An aspartate stands out on the surface we are looking at, an acidic side chain on a helical patch made largely of leucines and glutamines. It belongs to our target, a DinB family protein from Alishewanella, and our binder is a nanobody. Everything that follows, structures and outcomes alike, is a computer's prediction, and none of it is measured.

Here is the target: MLDKILEQNRQQLDVIDAILRQVSAADYQKVLALPGEPSVGKHVRHVLGHYQQLQQGLQTGMLDYRQRERQQLIETNPLAALGLLQQQLDWLATLAGCEAIPIFHYQCAEGKGHSCLLRELDFVASHTVHHLAILQIVLLQLGYQLPAEAGVHSSTLEYRRCAP

Here is the starting nanobody: QVQLVESGGGSAQPGGSLRLSCAVSGSIFIPISLGWFRQAPGKQRELVARIISYLRKINYADSVKGRFTISRDNGWNTVYLQSNSLKPEDSAVYYCNVEAFLEGDEDLRDYWGQGTQVTVSS

Predicted structure:
Amino acid sequence: MLDKILEQNRQQLDVIDAILRQVSAADYQKVLALPGEPSVGKHVRHVLGHYQQLQQGLQTGMLDYRQRERQQLIETNPLAALGLLQQQLDWLATLAGCEAIPIFHYQCAEGKGHSCLLRELDFVASHTVHHLAILQIVLLQLGYQLPAEAGVHSSTLEYRRCAP
Amino acid sequence: QVQLVESGGGSAQPGGSLRLSCAVSGSIFIPISLGWFRQAPGKQRELVARIISYLRKINYADSVKGRFTISRDNGWNTVYLQSNSLKPEDSAVYYCNVEAFLEGDEDLRDYWGQGTQVTVSS
Repeated sequence: MLDKILEQNRQQLDVIDAILRQVSAADYQKVLALPGEPSVGKHVRHVLGHYQQLQQGLQTGMLDYRQRERQQLIETNPLAALGLLQQQLDWLATLAGCEAIPIFHYQCAEGKGHSCLLRELDFVASHTVHHLAILQIVLLQLGYQLPAEAGVHSSTLEYRRCAP
Repeated sequence: QVQLVESGGGSAQPGGSLRLSCAVSGSIFIPISLGWFRQAPGKQRELVARIISYLRKINYADSVKGRFTISRDNGWNTVYLQSNSLKPEDSAVYYCNVEAFLEGDEDLRDYWGQGTQVTVSS
């Protein structure tokens, strides 16, 4: 159960990894004249930021994705983003074989709620799919191709069909 | 401050083994590479082995391929060098090296340990 959702998260982060290896430092930062003024770096920062908050929430027992720091380094430097990604892949690997699903609190506007690691891994994986869809458009406009294993529909189907 | 502390050096017989360790501590935000270099008297410091995080690739000097193995823990707190089939030519001071971004610093920096002596006698 947990191993399937961990593999889905790993697969999504592997797509980010492939993007970071293709895109030049200049193109990584380039802001396109599209709605939302996207760049590769902005969307990578959003994805990695959510994983950072999930990791921190697991450590502290309190999850709040709104508290993620806006990290200029990750948005502007693809080498730094690659390094952070590898740390996050390593962190996900430490969760393998865990039989007890950690339960923690989350902060919302009206107070506190409860969640568990399984639910939040499903959420951040789905969140990543959203950003990958935007990244596909940005990359095509910059003249890049997505990696052959980076089918958004394939990743979406795996998320939607996660079962115990 | 980043601190790198090597251990596991010493004397060995030809054909013997040593396991070097490097403890990494301090305000490292994002480690990029971990490695071992060595310097024999009168020679320039040379790469022995390096792990580059984003390449998932280990670079070995030709002179140690098949005999030495570099590894690390999942937390990037320790890097190891398993040195097998030691030769007198492997005698040197071995230095741990880390390339990393620190918290609050946008530049990639190099950090070095103090070195640990490896001596292979005949």

Numbering runs sequentially along each chain, without an antibody scheme. The aspartate is target D90, which forms a salt bridge with R72 of the binder's framework and a hydrogen bond with its W76. Each mutant is built from and compared with the reference, the best design so far.

We begin with R56N in CDR2 and F101Y in CDR3, and predicted binding is far worse. Binder R56 hydrogen-bonds to target Q86, and F101 rests against target L73, L79 and A80. The mutant has no reliable pose, and we cannot divide the blame between the shorter side chain and the added hydroxyl.

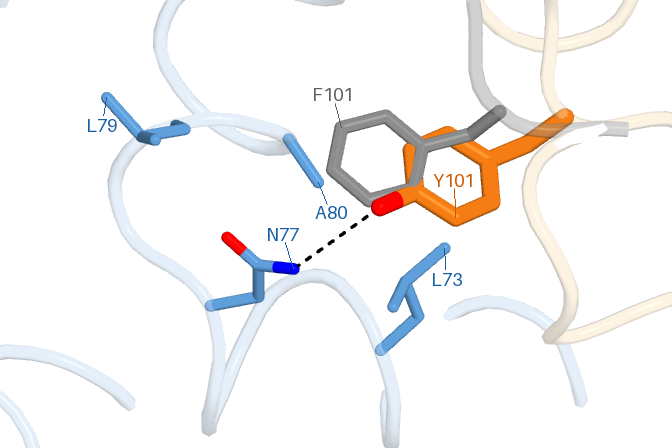
F101Y beside target L73, N77, L79 and A80, with the old side chain gray, the new one orange and target residues blue. Each close-up shows one of several predicted models, with close polar atoms joined by dashes; the text counts only contacts that most of the models share.

L108Q, in CDR3, is expected to hurt badly. The leucine only grazes target L79, yet with glutamine the complex has no convincing arrangement. So light a contact doesn't explain the loss; perhaps the leucine supports its own loop.

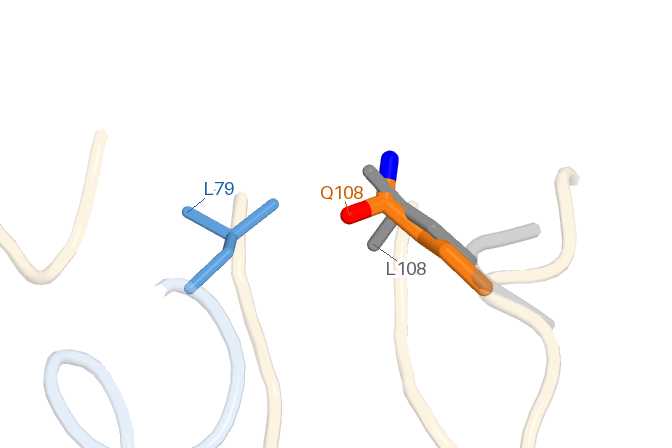
L108Q near target L79.

With I32L in CDR1, predicted binding is essentially unchanged. Either isomer packs against target L79. Elsewhere, binder R56 gains a salt bridge to target D17, while F101 loses touch with L79. We keep the isoleucine.

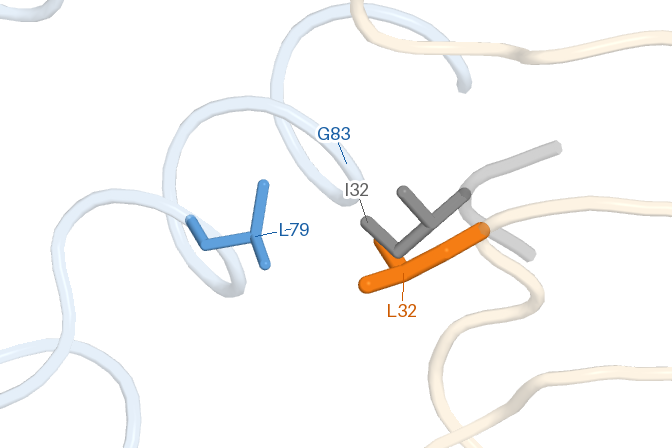
I32L with target L79 and G83.

S53V, in CDR2, is predicted to impair binding severely. Serine lies against target Q86, and valine leaves no dependable pose. Branching right next to the backbone may fit this spot poorly.

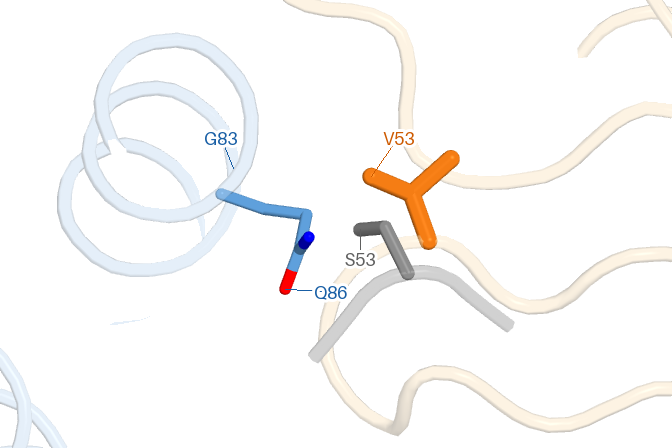
S53V beside target G83 and Q86.

With F101M, the modelled interaction gets much weaker. The ring's seat on target L73, L79 and A80 gives way to an uncertain pose. Methionine is hydrophobic too, so a greasy but flexible chain is apparently not enough.

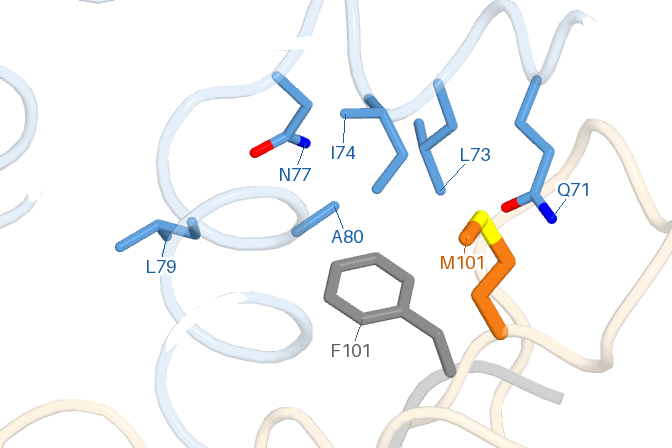
F101M among target L73, N77, L79 and A80.

Y54R, in CDR2, is predicted to bind far worse. The tyrosine packs on target L79 and L82, and its backbone hydrogen-bonds to target R21. The mutant cannot be placed reliably, plausibly because it brings a positive charge to those leucines and close to another arginine.

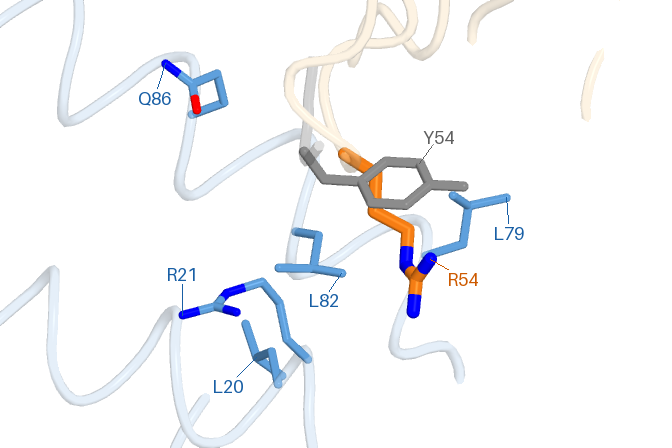
Y54R near target R21, L79, L82 and Q86.

Together, R56V and F101V are expected to hurt greatly. Valine can neither make the arginine's hydrogen bond to target Q86 nor cover the leucines as a ring does. No trustworthy pose emerges, and either substitution could be responsible.

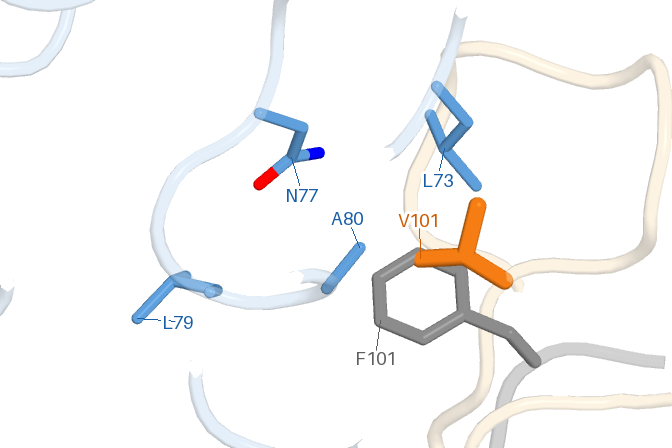
F101V with target L73, N77, L79 and A80.

F101L is predicted to impair binding sharply. Leucine might seem a natural partner for target L73, L79 and A80, but it yields no settled complex. Taken with methionine, this suggests that the patch needs the broad, flat face of phenylalanine.

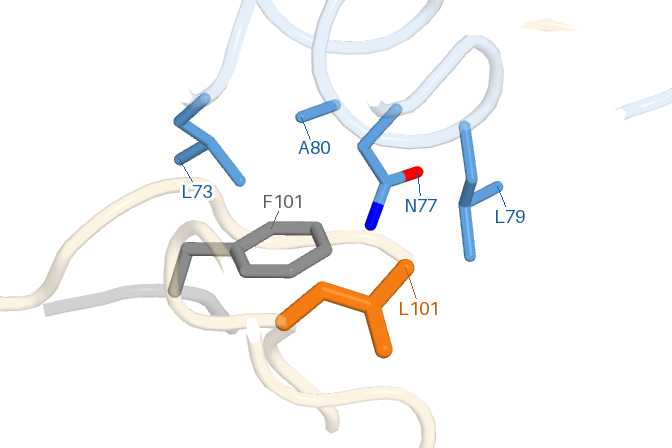
F101L, laid onto the earlier design's pose, beside target L73, L79 and A80.

When we combine Y54Q and F101W, the modelled interaction gets far weaker. Both original rings touch target L79; one becomes a polar amide and the other a bulkier ring. The pose is unreliable, and we cannot judge tryptophan separately.

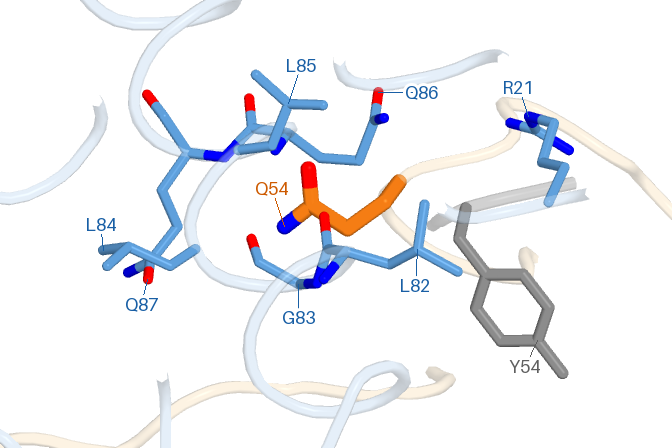
Y54Q, laid onto the earlier design's pose, near target R21, L82 and Q86.

I30M, in CDR1, is expected to hurt a great deal. Isoleucine sits on target A80, G83 and L84, where glycine lets a side chain come close to the helix. Methionine gives no credible pose, so I infer that a compact, branched shape suits this surface.

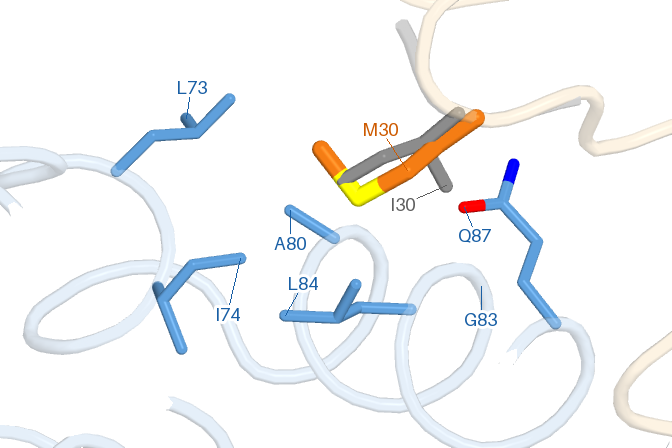
I30M against target A80, G83 and L84.

R56I is predicted to bind worse. The hydrogen bond to target Q86 disappears, and isoleucine finds no lasting partner. Binder P31 also loses its packing on target Q87. The arginine's reach and polar tip probably both contribute.

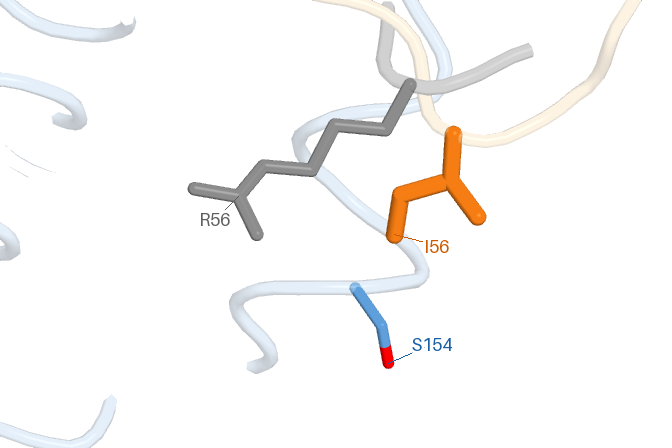
R56I, with the old binder laid onto the new pose and target S154 drawn.

The pair Y54H and R56L is predicted to impair binding. Histidine keeps the backbone bond to target R21 and the packing on L79 and L82, while leucine lies against Q86 without hydrogen-bonding to it. That missing bond could matter, but so could the smaller, more polar ring.

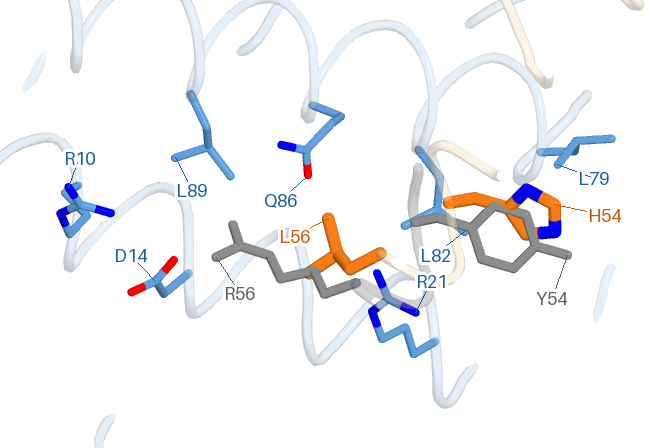
Y54H and R56L with target R21, L79, L82 and Q86.

F29Y, in CDR1, is expected to help. Phenylalanine packs on target L73 and on Q71, a loop residue. Tyrosine stays on L73 and hydrogen-bonds to target Q52 and Q71, although binder W76 loses its bond to D90. A ring with a polar tip seems well matched to a leucine bordered by amides. This mutant becomes the reference.

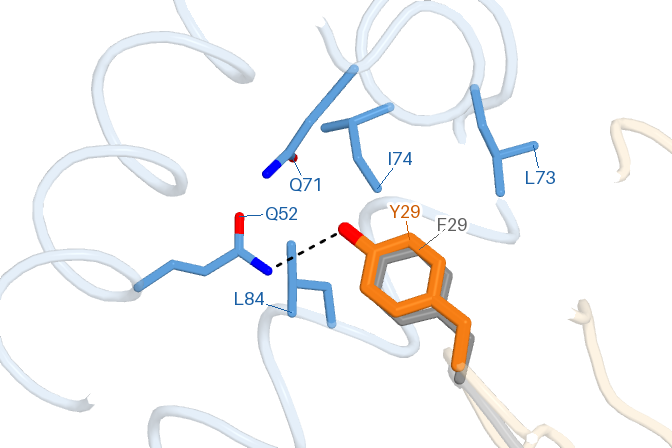
F29Y among target Q52, Q71, L73 and I74.

With I30V and P31V in CDR1, the modelled interaction gets stronger. V30 holds on to target G83 and L84 but gives up A80. Where proline packed on target Q87, V31 makes a backbone hydrogen bond to it; valine, unlike proline, has a backbone NH to offer. Binder Y29 now packs on target Q52, Q71 and I74, while F101 leaves L79. The loop seems to resettle, though neither substitution can claim the credit alone. We carry both forward.

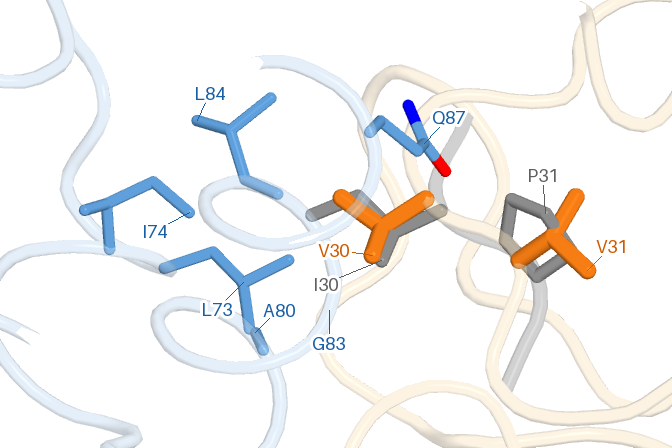
I30V and P31V beside target A80, G83, L84 and Q87.

E103L, in CDR3, makes no real difference to predicted binding. The glutamate has no stable partner, and leucine merely brushes target E69 and Q71. This position appears peripheral, and the reference stands.

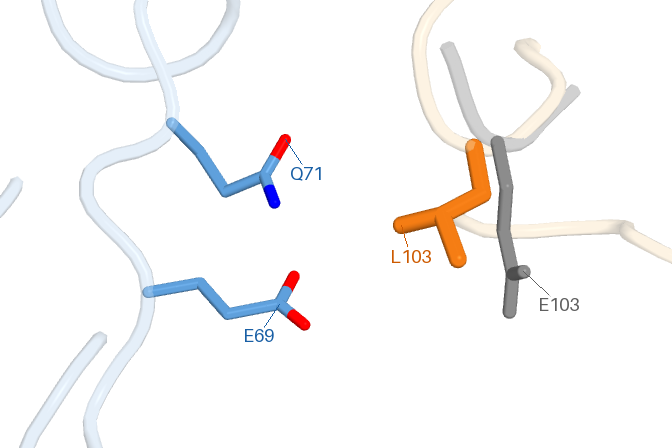
E103L near target E69 and Q71.

S53P is predicted to improve binding. Serine packs on target Q86, whereas proline only skims it, and the on-and-off bond from binder W76 to D90 drops out here too. The contacts don't explain the gain. Proline may hold CDR2 in a useful shape that valine, tried on the starting design, cannot. This is our new reference.

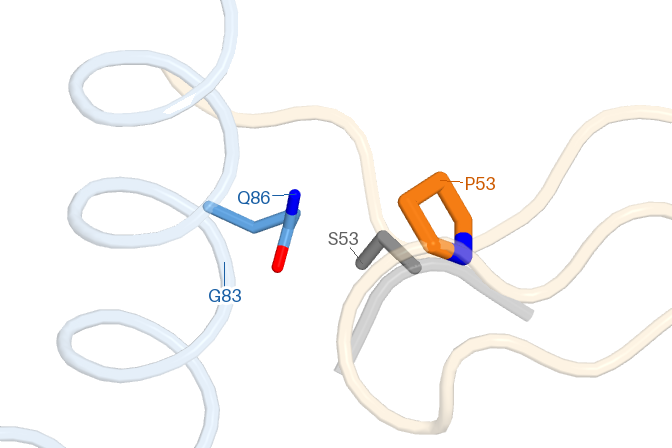
S53P beside target G83 and Q86.

Y54F with E106G, in CDR3, is predicted to bind worse. Phenylalanine preserves the backbone bond to target R21 and the packing on L79 and L82. Glycine keeps the glutamate's faint touch on target L73 but loses that on Q72. Binder Y29 even gains a hydrogen bond to Q71, and W76 packs on Q86 and bonds to D90. The contacts therefore don't account for the decline, which could come from the missing hydroxyl or a looser CDR3.

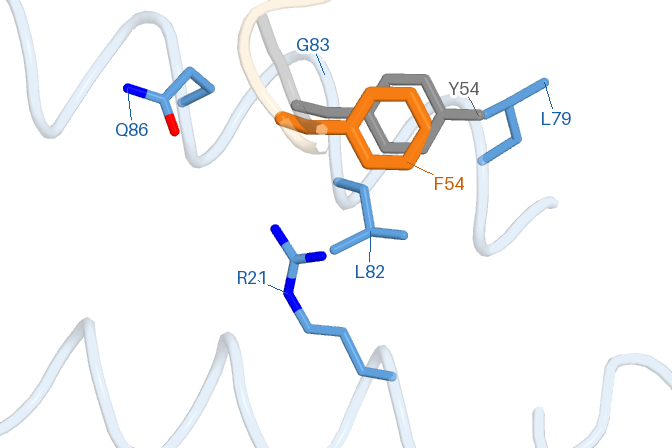
Y54F with target R21, L79, L82 and Q86.

The best design, then, carries F29Y, I30V, P31V and S53P. It is predicted to bind far better than the start, and its interface is modelled with confidence.

Here is its sequence: QVQLVESGGGSAQPGGSLRLSCAVSGSIYVVISLGWFRQAPGKQRELVARIIPYLRKINYADSVKGRFTISRDNGWNTVYLQSNSLKPEDSAVYYCNVEAFLEGDEDLRDYWGQGTQVTVSS

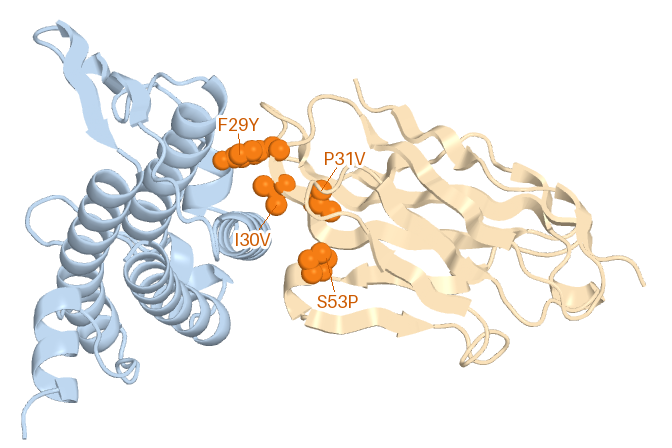
The whole final complex, with the target pale blue, the binder pale orange and side chains that differ from the start as orange spheres.

So what does this target want? In CDR1, the predictions favor tyrosine at position 29, which in the final model packs among target Q52, Q71, L73, I74 and L84 and makes a backbone bond to Q87. They favor the valine pair at 30 and 31, the first on target A80, G83 and L84, the second with its backbone bonded to Q87. At 32, isoleucine or leucine serves against target L79.

Beyond that loop, they favor proline at 53, tyrosine at 54 across target R21, L79 and L82, and phenylalanine at 101 on L73 and A80. Framework R72 keeps its salt bridge to our aspartate, though no mutant tests it. Arginine remains the choice at 56, with a caveat: in the final model it lies near the like charge of target R21 and no longer bonds to Q86.

The predictions argue against methionine at 30, valine at 53, arginine at 54, isoleucine at 56, methionine or leucine at 101, and glutamine at 108. Overall, they favor aromatic rings on the target's leucines, compact side chains over its glycine, and hydrogen-bonding partners for the glutamines around the rim.